# Side-chain swaps in a nanobody against an Aureimonas BLUF protein

## The starting interface

The starting design is a 116-residue nanobody that lies across the strands, C-terminal helix and tail of a BLUF domain-containing protein from Aureimonas.

Target: MLIRLTYASLLAHDCGPTCINDIVALSAPANQSRGITGVLAVDGERVLQILEGPKEAVVQLYEHIRKDDRHHGVVELDRAIIKAPHFEAWGMVKRSMADAVMLSETL

Starting design: QLQLVESGGGLVQAGGSLRLSCTASGSTFNMGWFRQGPGKEREFVAYIFKANGLTYYADSVKGRFTISRDNAKNTLYLQMNSLKSEDTAVYYCAAKVQVYSDESVWGKGTRVTVSS

Every structure and binding outcome here comes from prediction, not measurement. Numbering runs sequentially along each chain and follows no antibody scheme.

Binder F29, F49 and L54 rest on the target's strands around L77 and D78, while binder F34, F44, Y47 and Y56 cover the helix and the start of the tail. In CDR3, Y100 pairs its backbone with target R79, and D102 forms a salt bridge with target R4. Each mutant is made from and compared with the working design, the best so far.

## The helix face and CDR3

Y47F+Y56R+S101N alters three binder residues: Y47 lies against target V101 and hydrogen-bonds to E105, Y56 covers target R46, M97 and V101, and S101 grazes target A80. Introduced into the working design, the swaps produce a predicted loss in binding. No reliable pose emerges, though placing an arginine beside target R46 could cause repulsion.

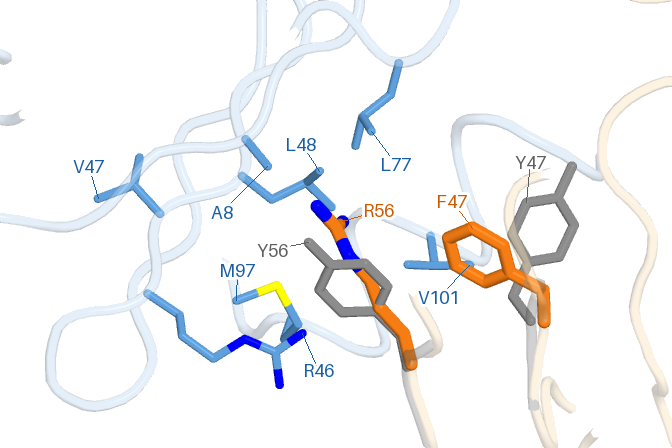
Y56R and Y47F are overlaid on the earlier pose, with old side chains gray, new ones orange, and target residues, including R46, M97 and V101, blue. Dashes in these pictures mark polar contacts in a single prediction; the text goes by what most predictions agree on, which may be fewer bonds.

Y100A removes the ring that rests on target R79 beside the backbone pairing. In the modelled complex, this mutant binds less favorably than the working design. Its placement is uncertain, but alanine can still make backbone hydrogen bonds, so the ring itself probably matters.

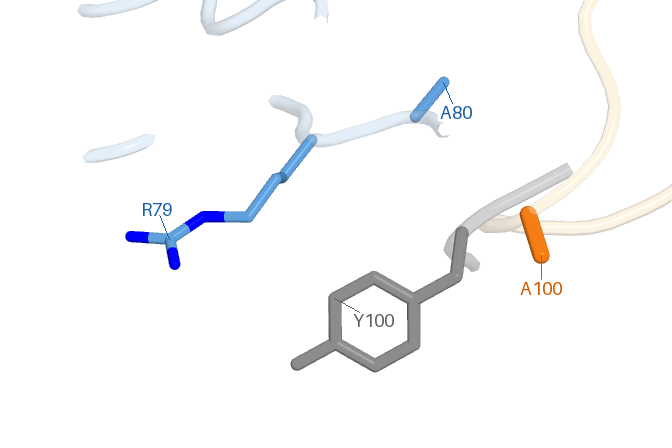
Y100A is shown with target R79 and A80.

T55W+K96N replaces a threonine whose backbone bonds to target R46 and a lysine that touches target E105 near the like-charged R4. Against the working design, predicted binding is weaker. The pose is unresolved, and either the added bulk or the lost charge could be responsible.

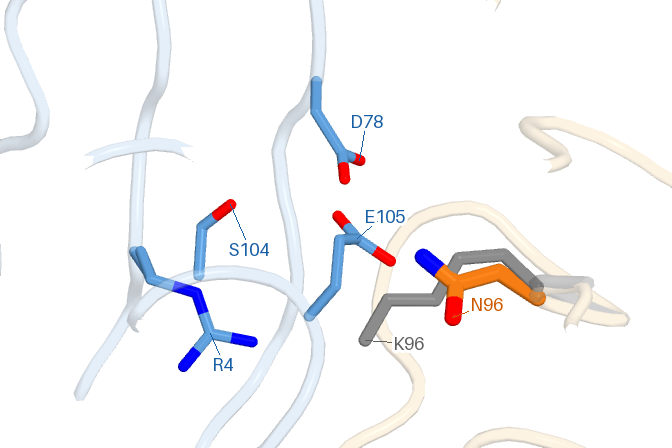
K96N is overlaid on the earlier pose near target R4, D78 and E105.

D102E lengthens the acid that pairs with target R4. With it in place, the binder is predicted to roughly match the working design. The glutamate trades that salt bridge for contact with target I82 and a hydrogen bond to the K83 backbone. Binder A51 also settles on target L77 while binder K96 leaves target E105, and these changes may cancel out.

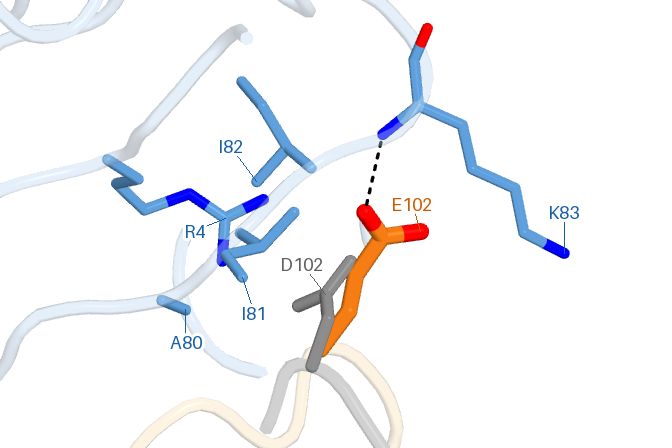
D102E is shown with target R4, I82 and K83.

F49L+D102Q changes the ring lying on target T6 and L77 and neutralizes the partner of target R4. The pair produces a loss in computed binding. There is no dependable pose, but reduced packing and a missing salt bridge are both plausible costs.

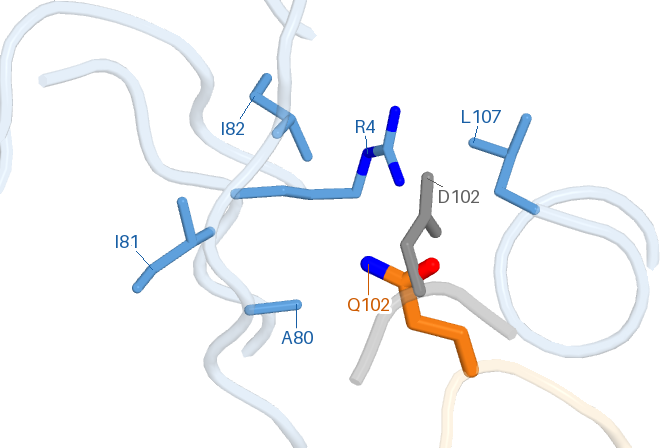
D102Q is shown with target R4, A80 and I82.

Y47K+Y56D+S101W puts charges in place of both tyrosines on target V101 and enlarges the serine near target A80. The mutant is modelled to bind less favorably than the working design, without settling into a clear pose. Charged groups probably suit the nonpolar helix surface poorly, although the tryptophan may contribute.

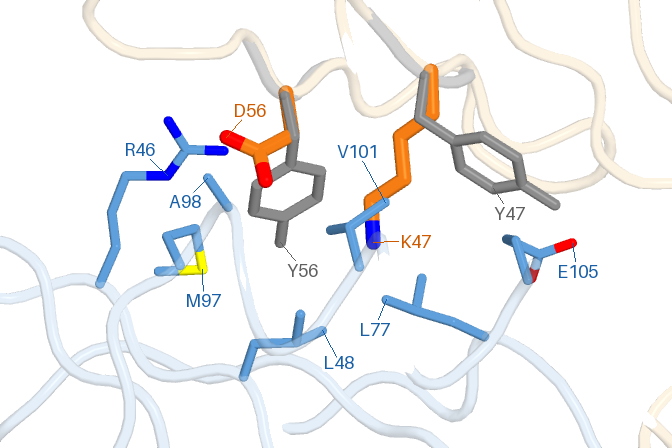
Y47K and Y56D are overlaid on the earlier pose near target R46, M97, V101 and E105.

## CDR2 and the strands

T55D places an acid at the position whose backbone bonds to target R46. Against the working design, still the starting sequence, predicted binding is about equivalent. The hydrogen bond persists, presumably because it needs no threonine side chain, and no salt bridge forms.

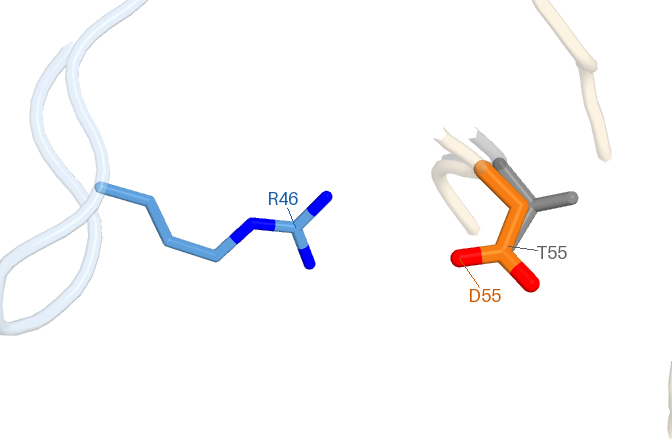
T55D is shown with target R46.

A51V enlarges a residue that only brushes target E76 and L77. With valine in place, the binder outperforms the working design in prediction, and the swap is carried forward. V51 sits against target L77, probably filling space that alanine leaves open. Elsewhere, binder F34 reaches target T106, binder K96 gains a salt bridge to target E105, and binder Y100 adds a backbone bond to target I81, suggesting a small reseating.

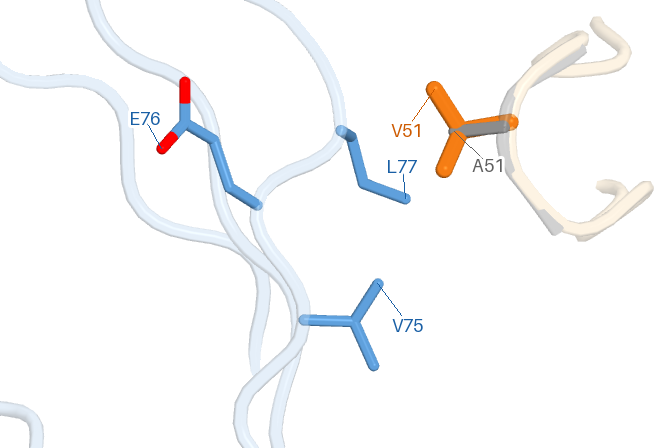
A51V is shown with target V75, E76 and L77.

## The acidic patch and the aromatic contacts

K96R+S104A changes the lysine that now bridges target D78 and E105, along with a binder serine at the fringe of target E105. The swaps produce essentially no net change in predicted binding and are not kept. Arginine holds both salt bridges, which likely explains the tolerance, although binder W106 loses contact with target T106 and the alanine has no steady partner.

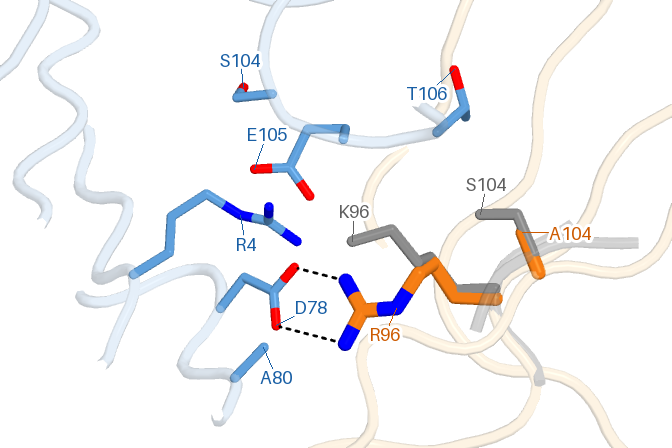
K96R and S104A are shown with target R4, D78, E105 and T106.

Y47H+N52T+Y56D replaces the tyrosine on target V101 and E105, an asparagine skimming target V75 and L77, and the tyrosine on target R46, L48, M97 and V101. The modelled mutant binds far less favorably than the working design. No trustworthy pose is available, but an aspartate on the largely nonpolar site of binder Y56 is a reasonable suspect.

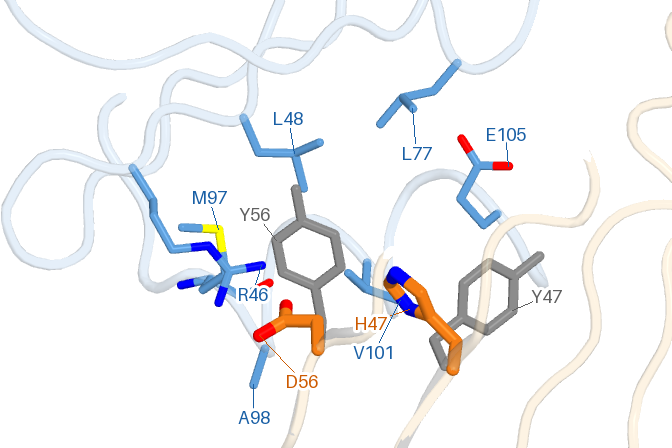
Y56D and Y47H are overlaid on the earlier pose near target R46, L48, M97 and V101.

F49L+T55E removes the ring on target T6 and L77 and adds an acid where the backbone meets target R46. Against the working design, predicted binding is far weaker, and the pose is uncertain. Since aspartate is tolerated at binder position 55 and both F49L mutants lose ground, the missing ring is the likelier cause.

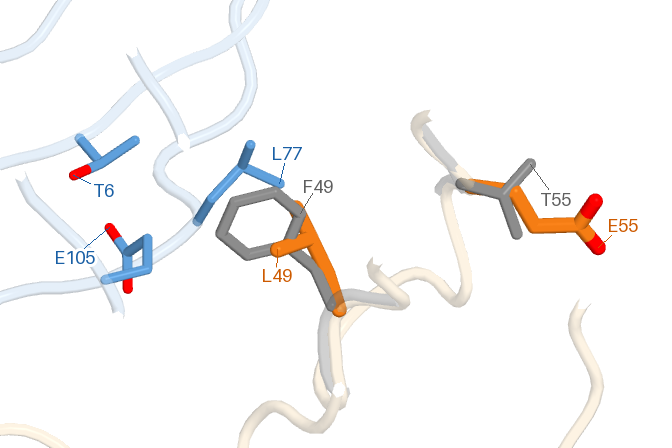
F49L and T55E are overlaid on the earlier pose near target T6, L77 and E105.

K96H alone replaces the lysine between target D78 and E105. With it in place, the binder is predicted to underperform the working design by a wide margin. The new contacts are unknown, but histidine is shorter and mostly uncharged, so it probably cannot sustain the salt bridges.

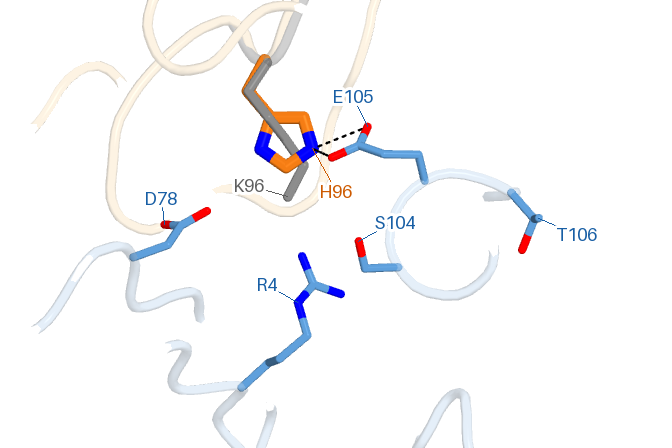
K96H is shown with target R4, D78 and E105.

Y47N+K96H combines that swap with removal of the ring on target V101 and E105. Introduced into the working design, the pair produces a large predicted loss, with no clear pose. K96H could account for this by itself, leaving the effect of asparagine unknown.

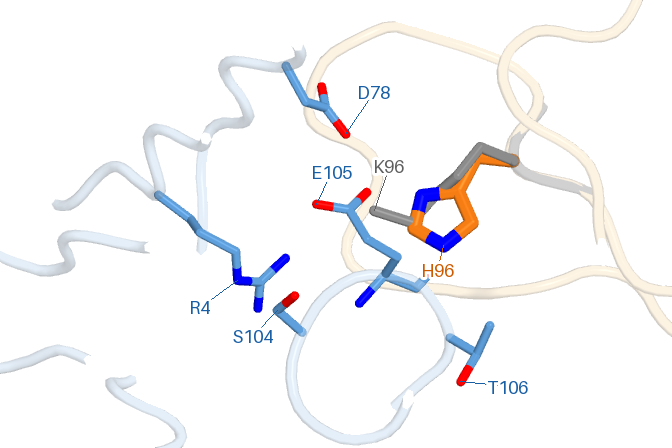
K96H is overlaid on the earlier pose near target R4, D78 and E105.

Y47H+K96R+S101V changes the same tyrosine on the helix and lysine at the acidic patch, plus the serine grazing target A80. In the modelled complex, this mutant binds far more favorably and becomes the working design. H47 keeps the packing and hydrogen-bonds to target E105, R96 holds both salt bridges, and binder V101 makes no steady contact. Along the tail, binder D102 bonds to target T106 and binder W106 shifts to target L107, while binder F34 leaves target M102 and T106. No swap is isolated, and the contacts do not fully explain so large a gain.

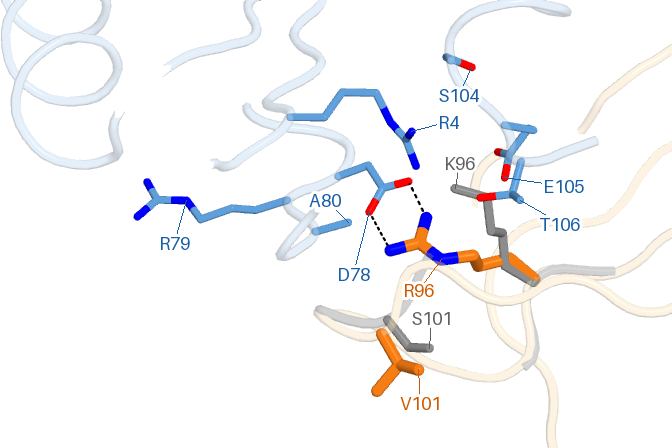
K96R and S101V are shown with target R4, D78, A80 and E105.

## The rim around target R46 and L77

T55S trims a methyl group from the residue whose backbone bonds to target R46. Against the working design, computed binding is about equivalent, and threonine stays. Serine only skims target R46, and binder Y56 also loses its contact there, which suggests some slack around this arginine.

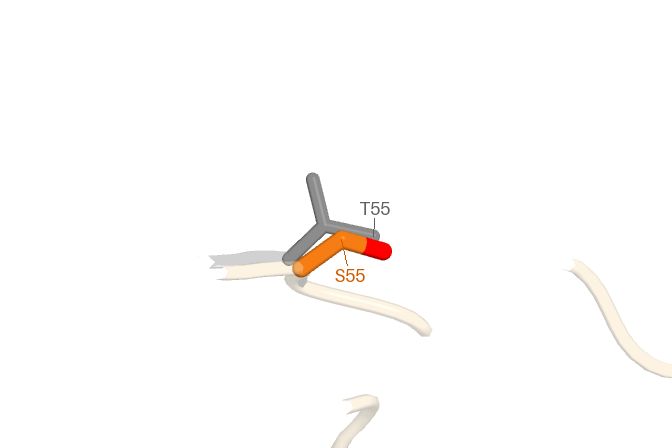
T55S is shown with no target residue near enough to draw.

F29Y+L54G adds a hydroxyl to the CDR1 ring on target D78 and removes a CDR2 side chain from target L77. With both in place, the binder is predicted to outperform the working design, and both are kept. Y29 stays on target D78 and adds a hydrogen bond to the L77 backbone, a plausible source of the gain. G54 has no lasting contact, and binder D102 picks up target A80.

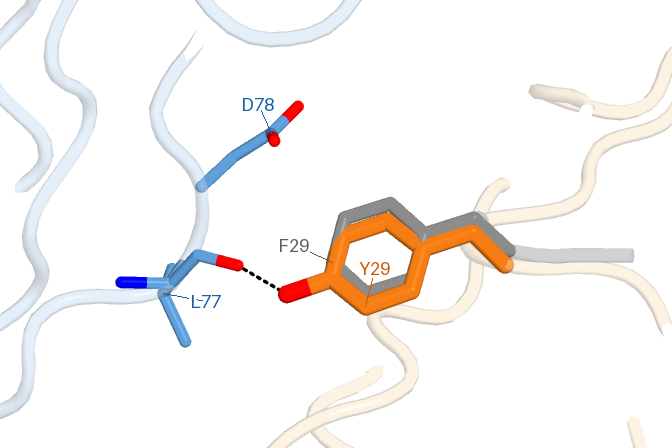
F29Y is shown with target L77 and D78.

G54L returns leucine to that now contact-free position. It produces about no net change in predicted binding, so glycine remains. Leucine again meets target L77, while binder D102 leaves target A80. Because position 54 makes little difference, the preceding gain probably belongs to F29Y.

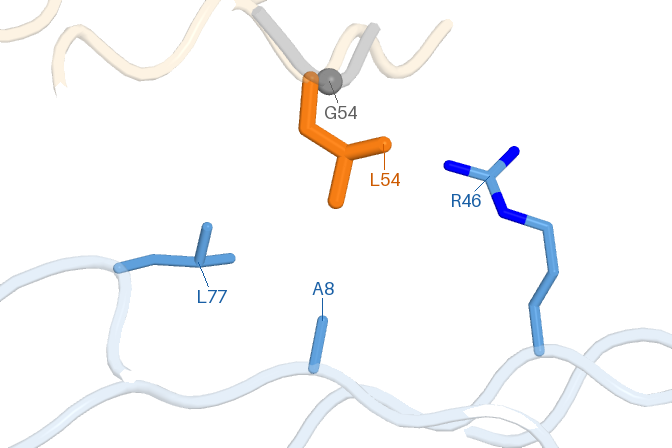
G54L is shown with target A8, R46 and L77.

## The helix face and target R4

Y56F+D102E removes the hydroxyl from the ring on target R46, M97 and V101 and lengthens the acid that contacts target R4, A80, I82 and T106. The modelled mutant binds far less favorably than the working design. F56 retains its packing, and E102 keeps target R4 and I82 but exchanges A80 and T106 for a hydrogen bond to target H86. D102E alone is neutral in the starting design, so either the later contacts demand the shorter acid or the hydroxyl matters in a way the contacts do not show.

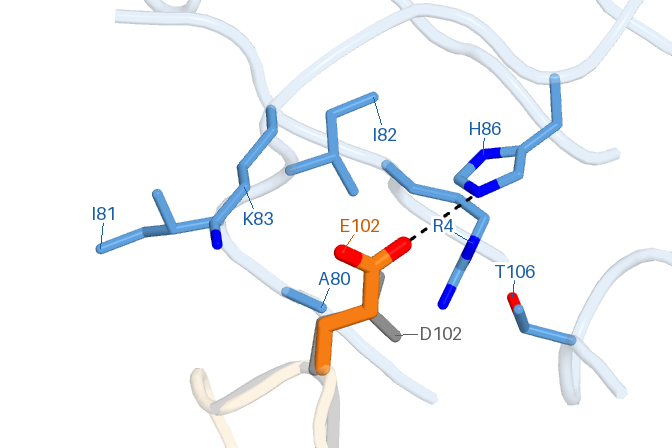
D102E is shown with target R4, I82, H86 and T106.

## What the target wants from a binder

The best design overall carries F29Y+Y47H+A51V+L54G+K96R+S101V. It has a confidently modelled interface and is predicted to bind far better than the start.

Final design: QLQLVESGGGLVQAGGSLRLSCTASGSTYNMGWFRQGPGKEREFVAHIFKVNGGTYYADSVKGRFTISRDNAKNTLYLQMNSLKSEDTAVYYCAARVQVYVDESVWGKGTRVTVSS

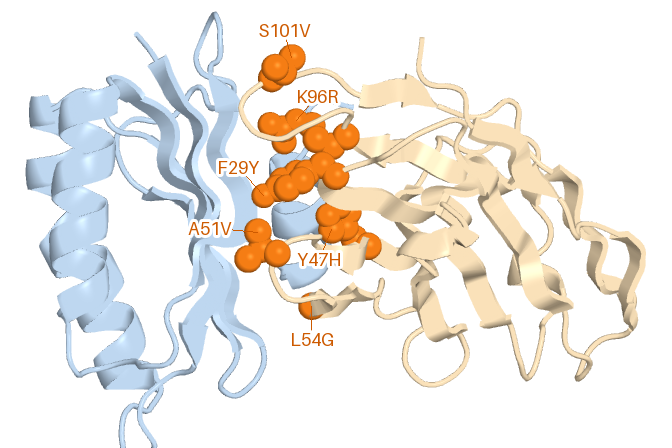
The final complex is shown with the target pale blue, the binder pale orange, and side chains that differ from the start as orange spheres.

On the strands, the predictions favor nonpolar cover for target L77, supplied by binder F49 and V51, with a tyrosine at position 29 to reach the target backbone. On the helix, they favor rings at binder positions 44, 47 and 56. F44 is untested, H47 succeeds as part of a combination, and every mutant lacking Y56 loses ground, though always alongside other swaps.

In CDR3, they favor a long positive side chain, lysine or arginine, at position 96 to bridge target D78 and E105 despite the nearby target R4. Binder Y100 supplies both a ring on target R79 and backbone pairing along the strand, and aspartate at binder position 102 links target R4 to the tail.

Binder positions 54 and 55 tolerate the single swaps tried. The predictions argue against histidine at 96 and alanine at 100 and, less certainly, against leucine at 49, charges in place of the helix-facing rings, and Y56F together with D102E.